# Nanobody substitutions against a cis-CaaD-like tautomerase

The target is a tautomerase cis-CaaD-like domain-containing protein from leotiomyceta.

Target sequence: MPRWLIQHSPNTLTPEEKSHLAQQITQAYVGFGLPAFYVQVHFIEQPAGTSFIGGEQHPNFVALTIYHLARTMTSDEQRQGFLKRIDAFLTPMFEPKGIDWEYFVTEAPRDLWKINGLAPPAAGSEEEKVWVRENRPVRF

Starting nanobody, numbered sequentially along the chain: EVQLVESGGGLVQPGRSLTLSCAASGFISDIDSMGWYRQAPGKQRELVAAIGDDNTYYADSVKGRFTISRDNAKNSIYLQMNSLRPEDTALYYCAAFSFYSGDDYWGQGTQVTVSS

Structure prediction before any mutation:
Amino acid sequence: MPRWLIQHSPNTLTPEEKSHLAQQITQAYVGFGLPAFYVQVHFIEQPAGTSFIGGEQHPNFVALTIYHLARTMTSDEQRQGFLKRIDAFLTPMFEPKGIDWEYFVTEAPRDLWKINGLAPPAAGSEEEKVWVRENRPVRF
Amino acid sequence: EVQLVESGGGLVQPGRSLTLSCAASGFISDIDSMGWYRQAPGKQRELVAAIGDDNTYYADSVKGRFTISRDNAKNSIYLQMNSLRPEDTALYYCAAFSFYSGDDYWGQGTQVTVSS
């Protein structure tokens, strides 16, 4: 799990743009060594009249919440670098469309994490490499 | 700074093969992954294939036809493109990035044109 919850105003993102962004996000984490199936990207279209920014409806807004469990950042350099990575994904897609967007990243304890009833293997372990190769939870 | 140089593009007929090469130089120790992107006229740049330490990723449109590989001794990656289609026509970019430093590096691109 990284999990990206992407809440957006109606009609701000096309199905093609959603698929493309989800693939780019997945690629980054797979390139970092995570199993592809760890990566979740959920687009949540907000119905008209259900989202307010500064007390007013915003016709063109995207709010992203990013959860990390499988890996944690341990330095300010890593944190700032990851924010640059996120900006590289989002700015080219959102800025030309006049979208206002906001995100934050939260890290949760990996000890409180289960997939299909299994505790995910330790980061960098041989068992994690099996989960990468199989791209599914594997019982040992 | 990391510099990336692509080569191997060209004009080919449908059904034929090409191999793209990308050589990396400079401070490459911070690079977590490398990959190939492509951009056709009027379209967004898309990821084609990527390679990390122990895994690879392929876009659905190229699975079974394209293979990414890495030669660590030469700091190079390759894209073997088989069964080429007109839809594979694009400018192909090599890219490298560090996940936590936020830096990403791009080559100048090499043109692949698939037509009769």
């Amino acid at each position: 799990m990284p999990r990206w919850l992407i809440q957006h105003s109606p009609n701000t993102l096309t199905p093609e743009e959603k698929s493309h962004l989800a693939q780019q996000i997945t690629q980054a984490y797979v390139g970092f060594g995570l199993p592809a199936f760890y990566v979740q990207v959920h687009f949540i279209e907000q119905p008209a009249g259900t989202s307010f920014i500064g007390g007013e409806q915003h016709p063109n807004f995207v709010a992203l919440t990013i959860y990390h469990l499988a890996r944690t950042m341990t330095s300010d350099e890593q944190r700032q670098g990851f924010l640059k990575r996120i900006d590289a994904f989002l700015t080219p897609m959102f800025e030309p469309k006049g979208i206002d967007w906001e995100y934050f990243v939260t890290e949760a304890p990996r000890d409180l994490w289960k997939i299909n009833g299994l505790a995910p293997p330790a980061a960098g372990s041989e068992e994690e490499k099996v989960w990468v190769r199989e791209n599914r939870p594997v019982r040992f | 700074e990391v510099q990336l140089v692509e080569s191997g593009g060209g004009l080919v007929q449908p059904g034929r093969s090409l191999t793209l090469s990308c050589a990396a130089s400079g401070f490459i120790s911070d690079i977590d992954s490398m990959g190939w992107y492509r951009q056709a006229p009027g379209k967004q740049r898309e990821l084609v294939a990527a390679i990390g330490d122990d895994n690879t990723y392929y876009a659905d449109s190229v699975k079974g036809r394209f293979t990414i590989s890495r030669d660590n001794a030469k700091n190079s990656i390759y894209l073997q493109m088989n069964s080429l289609r007109p839809e594979d026509t694009a400018l192909y970019y090599c890219a490298a990035f560090s996940f936590y430093s936020g830096d990403d590096y791009w080559g100048q691109g090499t043109q692949v044109t698939v037509s009769s």

Every effect described rests on a computed assessment of a predicted complex, so neither structures nor outcomes are measured.

## 1. Tyr57Met

Binder Tyr57, in CDR2, rests against target Gln27 and is replaced by methionine. The variant comes out ahead of the starting design in the prediction and becomes the template, the design on which further substitutions are made. Met57 keeps the contact and also reaches target Val30, while binder Phe99 gains packing and a backbone hydrogen bond with target Arg85. A flexible side chain may follow this helix better than a rigid ring.

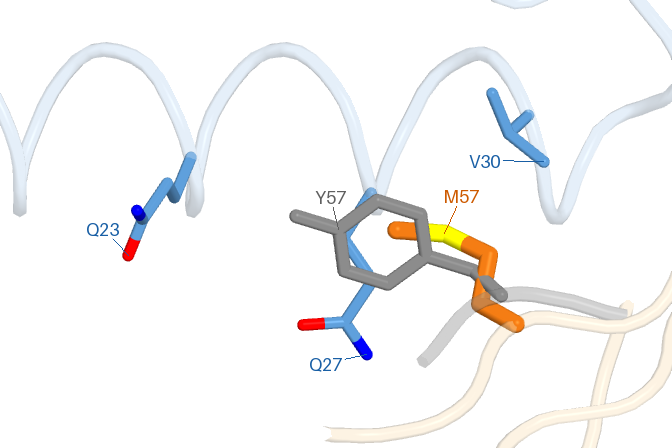
Tyr57Met beside target Gln23, Gln27 and Val30, with the old side chain gray, the new one orange and target residues blue. These views use one predicted model apiece and draw its polar contacts as dashes; the text goes by what most predictions agree on, which may be fewer bonds.

## 2. Phe99Val

In CDR3, valine replaces Phe99, which sits among target Ala28, Tyr29, Phe32, Phe82 and Arg85. The prediction puts this variant far behind the template, so it is dropped. No reliable pose emerges, but valine is probably too short to fill this largely hydrophobic pocket.

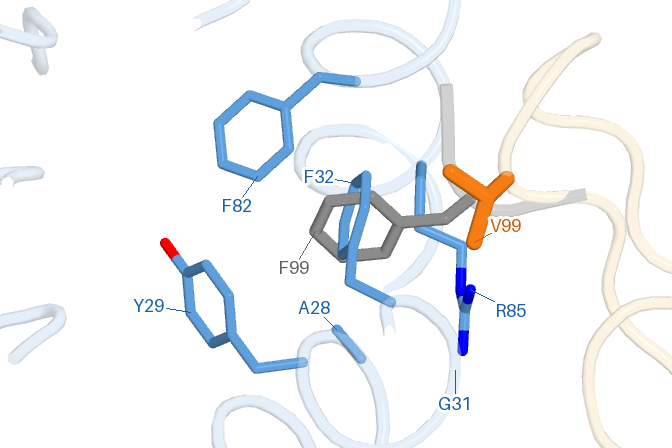
Phe99Val among target Ala28, Tyr29, Phe32, Phe82 and Arg85.

## 3. Phe99Leu

The same Phe99, lodged against the target's aromatic cluster, changes to leucine. This variant comes out far ahead in the prediction and is the new template. Leu99 retains target Ala28, Tyr29, Phe32 and Phe82 but gives up Arg85. Other contacts shift too: binder Tyr37 and Ala50 take over from Leu47 at target Gln27, and binder Gly102 loses its hydrogen bond to target Gly81. Leucine plausibly offers more reach than valine with less bulk than phenylalanine, letting the binder settle differently.

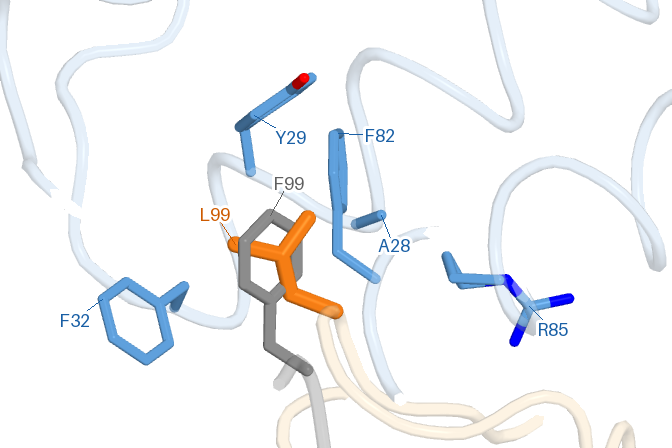
Phe99Leu among target Ala28, Tyr29, Phe32, Phe82 and Arg85.

## 4. Tyr100Lys

Lysine takes the place of CDR3 Tyr100, which lies against target Phe32, Met73, Gln78 and Phe82. The variant falls far behind in the prediction, and Tyr100 stays. The binder cannot be placed with confidence, likely because a narrow, charged side chain covers this mostly nonpolar patch poorly.

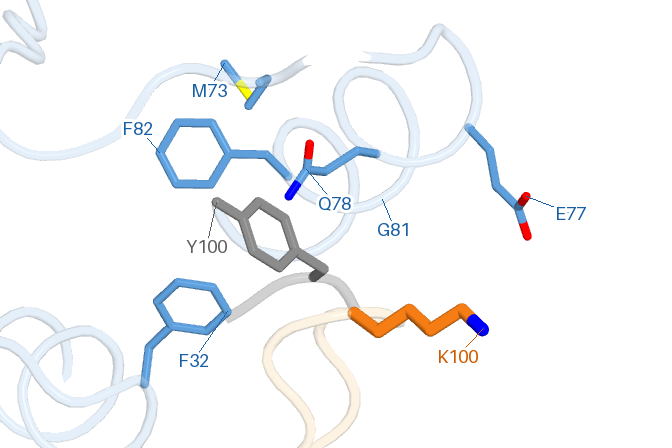
Tyr100Lys laid onto the template's pose, near target Phe32, Met73, Gln78 and Phe82.

## 5. Asp53Ser and Phe97Pro

CDR2 Asp53, which grazes target Gly31, becomes serine, and CDR3 Phe97, which contacts target Gln27, Ala28, Arg85 and Phe89, becomes proline. Together they come out far behind in the prediction, and neither is kept. The pose is uncertain. Proline removes a broad packing surface and constrains the backbone, which could explain the result, but the two substitutions cannot be separated.

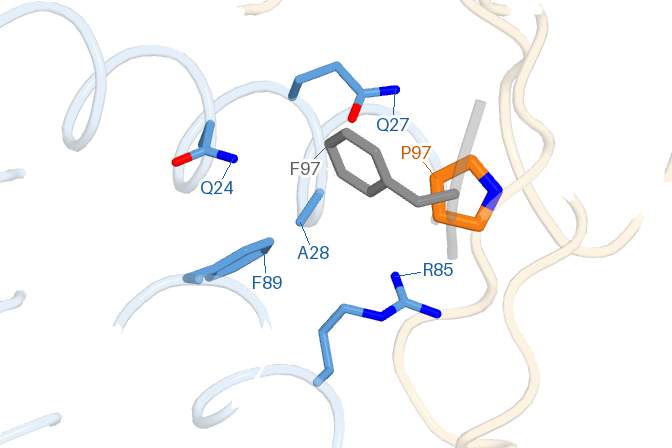
Phe97Pro beside target Gln27, Ala28, Arg85 and Phe89.

## 6. Leu99Trp

Binder Leu99, enclosed by target Ala28, Tyr29, Phe32 and Phe82, is exchanged for tryptophan. In the prediction the variant lands far behind, so leucine remains. There is no dependable pose to inspect, but the double ring is probably too large. Taken with valine and phenylalanine, this suggests a pocket with a narrow size preference.

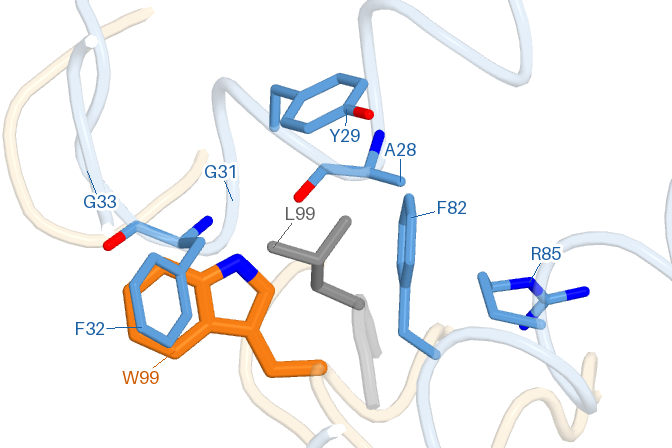
Leu99Trp laid onto the template's pose, among target Ala28, Tyr29, Phe32 and Phe82.

## 7. Gly52Asn

CDR2 Gly52, in marginal contact with target Gly31, becomes asparagine. The variant comes out behind in the prediction and is set aside. Asn52 hydrogen-bonds to the backbone of target Val30 and Gly31, and binder Leu47 replaces Tyr37 against target Gln27. However, binder Asn55 loses its packing with target Val30 and its bond to the backbone of target Leu34. The new bonds may not repay the disturbance around them.

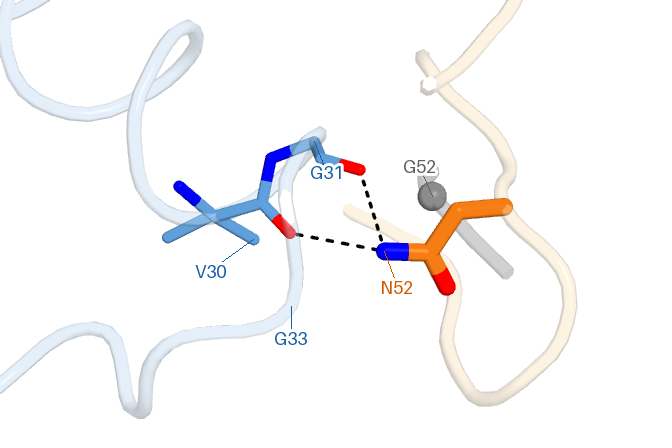
Gly52Asn next to target Val30, Gly31 and Gly33.

## 8. Asp32Ser and Asn55Tyr

Serine replaces CDR1 Asp32, which only brushes target Gly31 and Phe32. Tyrosine replaces CDR2 Asn55, which touches target Val30 and Val132 and hydrogen-bonds to the target backbone at Val30 and Leu34. The pair comes out ahead in the prediction, and both enter the template.

Ser32 hydrogen-bonds to the backbone of target Val30 and Gly31, while Tyr55 lies across target Thr26, Val30 and Ala36. Among other shifts, binder Ser33 meets target Val30 and binder Asp54 meets target Arg133. A small hydroxyl may suit the end of this helix better than a carboxylate, and a ring may bury more surface, but neither substitution can be credited alone.

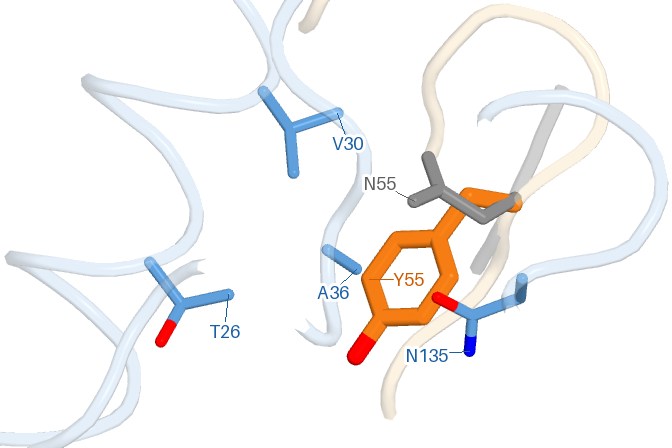
Asn55Tyr near target Thr26, Val30, Ala36 and Asn135, with the earlier binder laid onto the variant's pose.

## 9. Ser33Tyr

CDR1 Ser33, which sits against target Val30, changes to tyrosine. The prediction leaves this variant far behind, and serine is retained. No convincing pose is found, perhaps because there is no room for a ring so close to the target helix.

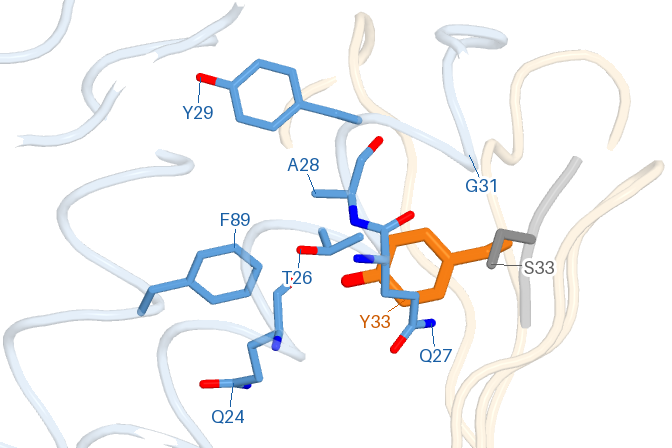
Ser33Tyr laid onto the template's pose, near target Gln27, Ala28, Tyr29 and Gly31.

## 10. Met57Asn

Binder Met57, which now runs along target Gln23, Thr26 and Gln27, is replaced by asparagine. The variant finishes far behind in the prediction, leaving the template unchanged. Its placement on the target is unresolved. A short polar amide probably cannot reproduce methionine's long, pliable packing surface.

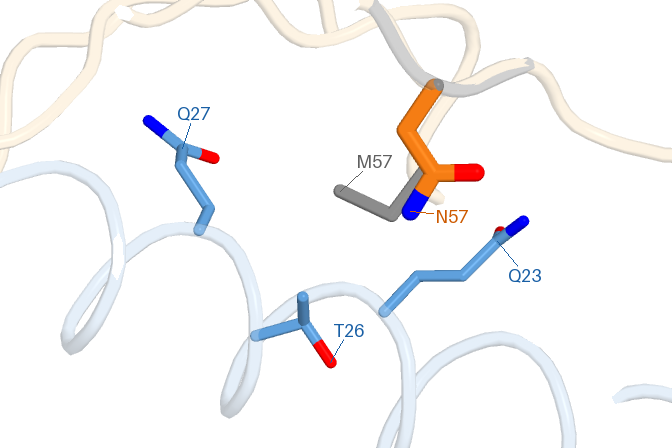
Met57Asn laid onto the template's pose, beside target Gln23, Thr26 and Gln27.

## 11. Asp104Ser

CDR3 Asp104 forms a salt bridge with target Arg85 and is changed to serine. This comes out far behind in the prediction, so aspartate stays. Ser104 makes no stable target contact. In CDR1, Ser32 also loses two hydrogen bonds and Ser33 parts from target Val30. The charge pair may therefore help to orient the whole binder.

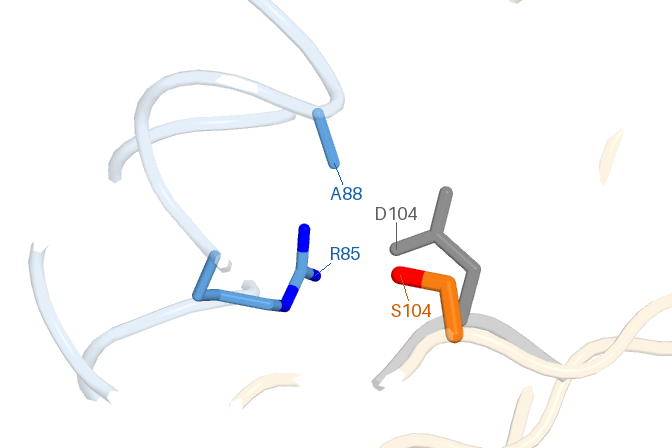
Asp104Ser near target Arg85 and Ala88.

## 12. Gly52Asn and Met57Phe

Binder Gly52, now just skimming target Val30, becomes asparagine, while Met57, lying on target Gln23, Thr26 and Gln27, becomes phenylalanine. The combination ends up far behind in the prediction and is not carried forward. It yields no trustworthy pose. Asn52 and a ring at position 57 are each disfavored in earlier comparisons, so either or both could contribute.

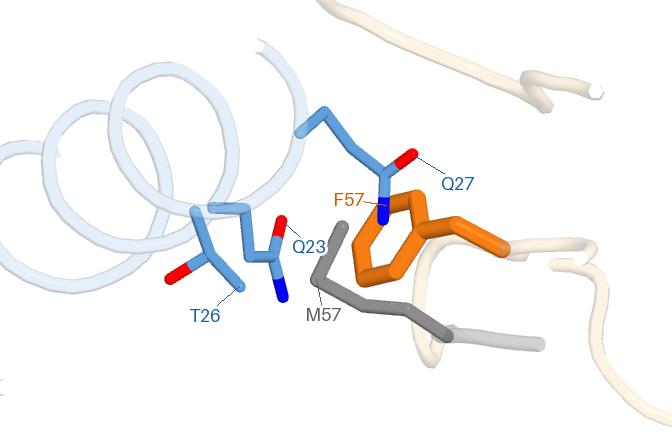
Met57Phe beside target Gln23, Thr26 and Gln27.

## 13. Tyr55Gly

Glycine replaces binder Tyr55, which covers target Thr26, Val30 and Ala36. The prediction places the variant far behind, and tyrosine is kept. Gly55 hardly reaches target Val30. Binder Ser32 trades its hydrogen bonds for packing against target Phe32, and binder Ser33 bonds to the backbone of target Gln27. Removing the ring likely costs buried surface and loosens CDR2.

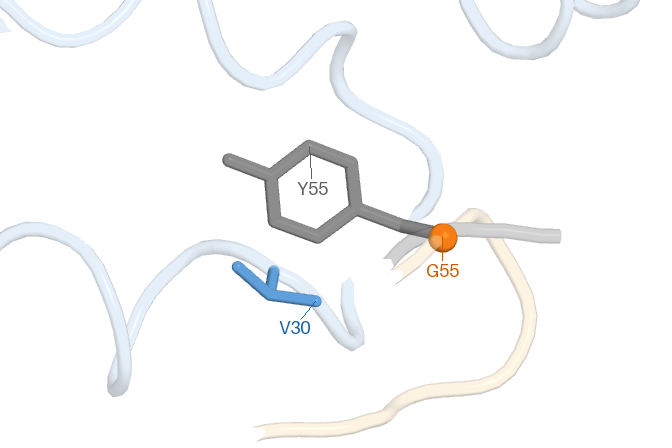
Tyr55Gly near target Val30, with the template laid onto the variant's pose.

## 14. Asp54Val

CDR2 Asp54, which leans on target Arg133, becomes valine. The variant comes out about level in the prediction, and the template stands. Val54 touches the same arginine, suggesting that this contact depends little on charge.

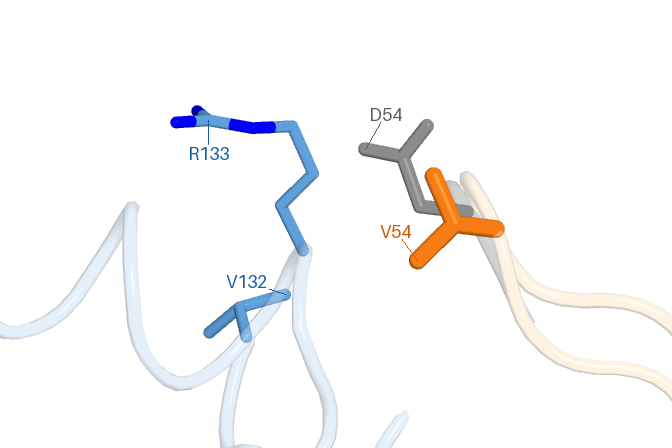
Asp54Val beside target Val132 and Arg133.

## 15. Asp30Leu

CDR1 Asp30, in faint contact with target Gly31, changes to leucine. In the prediction the variant comes out behind, and it is not adopted. Leu30 finds no lasting partner. Binder Glu46 gains contact with target His20, but binder Ser32 loses part of its hydrogen bonding to the target backbone. The contacts do not show why this substitution disturbs Ser32.

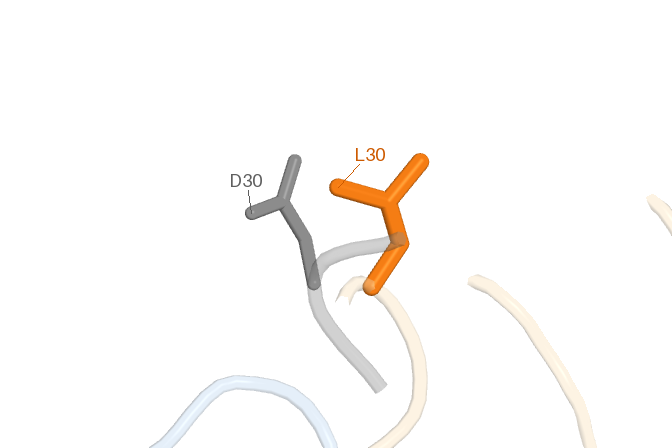
Asp30Leu, with no target residue close enough to be drawn.

## The resulting design

The best design is variant 8, which carries Asp32Ser, Asn55Tyr, Tyr57Met and Phe99Leu. It comes out far ahead of the starting nanobody in the prediction, with a confidently modelled interface.

Final sequence: EVQLVESGGGLVQPGRSLTLSCAASGFISDISSMGWYRQAPGKQRELVAAIGDDYTMYADSVKGRFTISRDNAKNSIYLQMNSLRPEDTALYYCAAFSLYSGDDYWGQGTQVTVSS

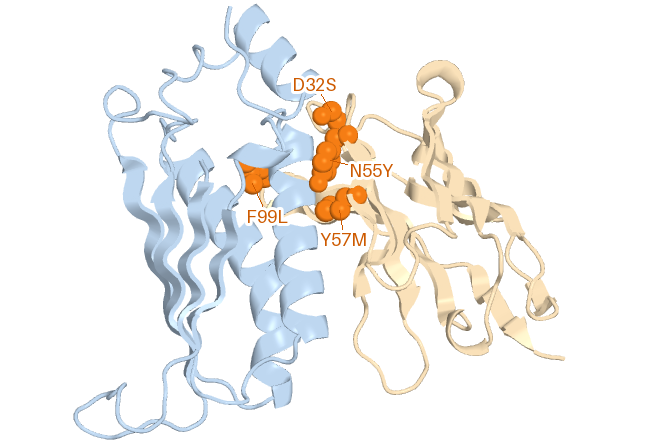
The final complex, with the target pale blue, the binder pale orange and side chains that differ from the start as orange spheres.

## What the predictions favor

In CDR3, the predictions favor a medium-sized hydrophobic residue, leucine, at position 99, in the pocket formed by target Ala28, Tyr29, Phe32 and Phe82. Binder Phe97 and Tyr100 supply aromatic packing on either side. An acidic residue is favored at position 104, opposite target Arg85. Binder Asp103 pairs similarly with target Lys84, though no variant tests it.

Along the target helix from Gln23 to Gly31, the preferred binder has a flexible methionine at 57, tyrosine at 55 together with serine at 32, and small residues at 33 and 52. Position 54 accepts either aspartate or valine.

The predictions argue against valine or tryptophan at binder position 99, lysine at 100, asparagine at 57, leucine at 30, added bulk at 33 or 52, and removal of the ring at 55 or the charge at 104.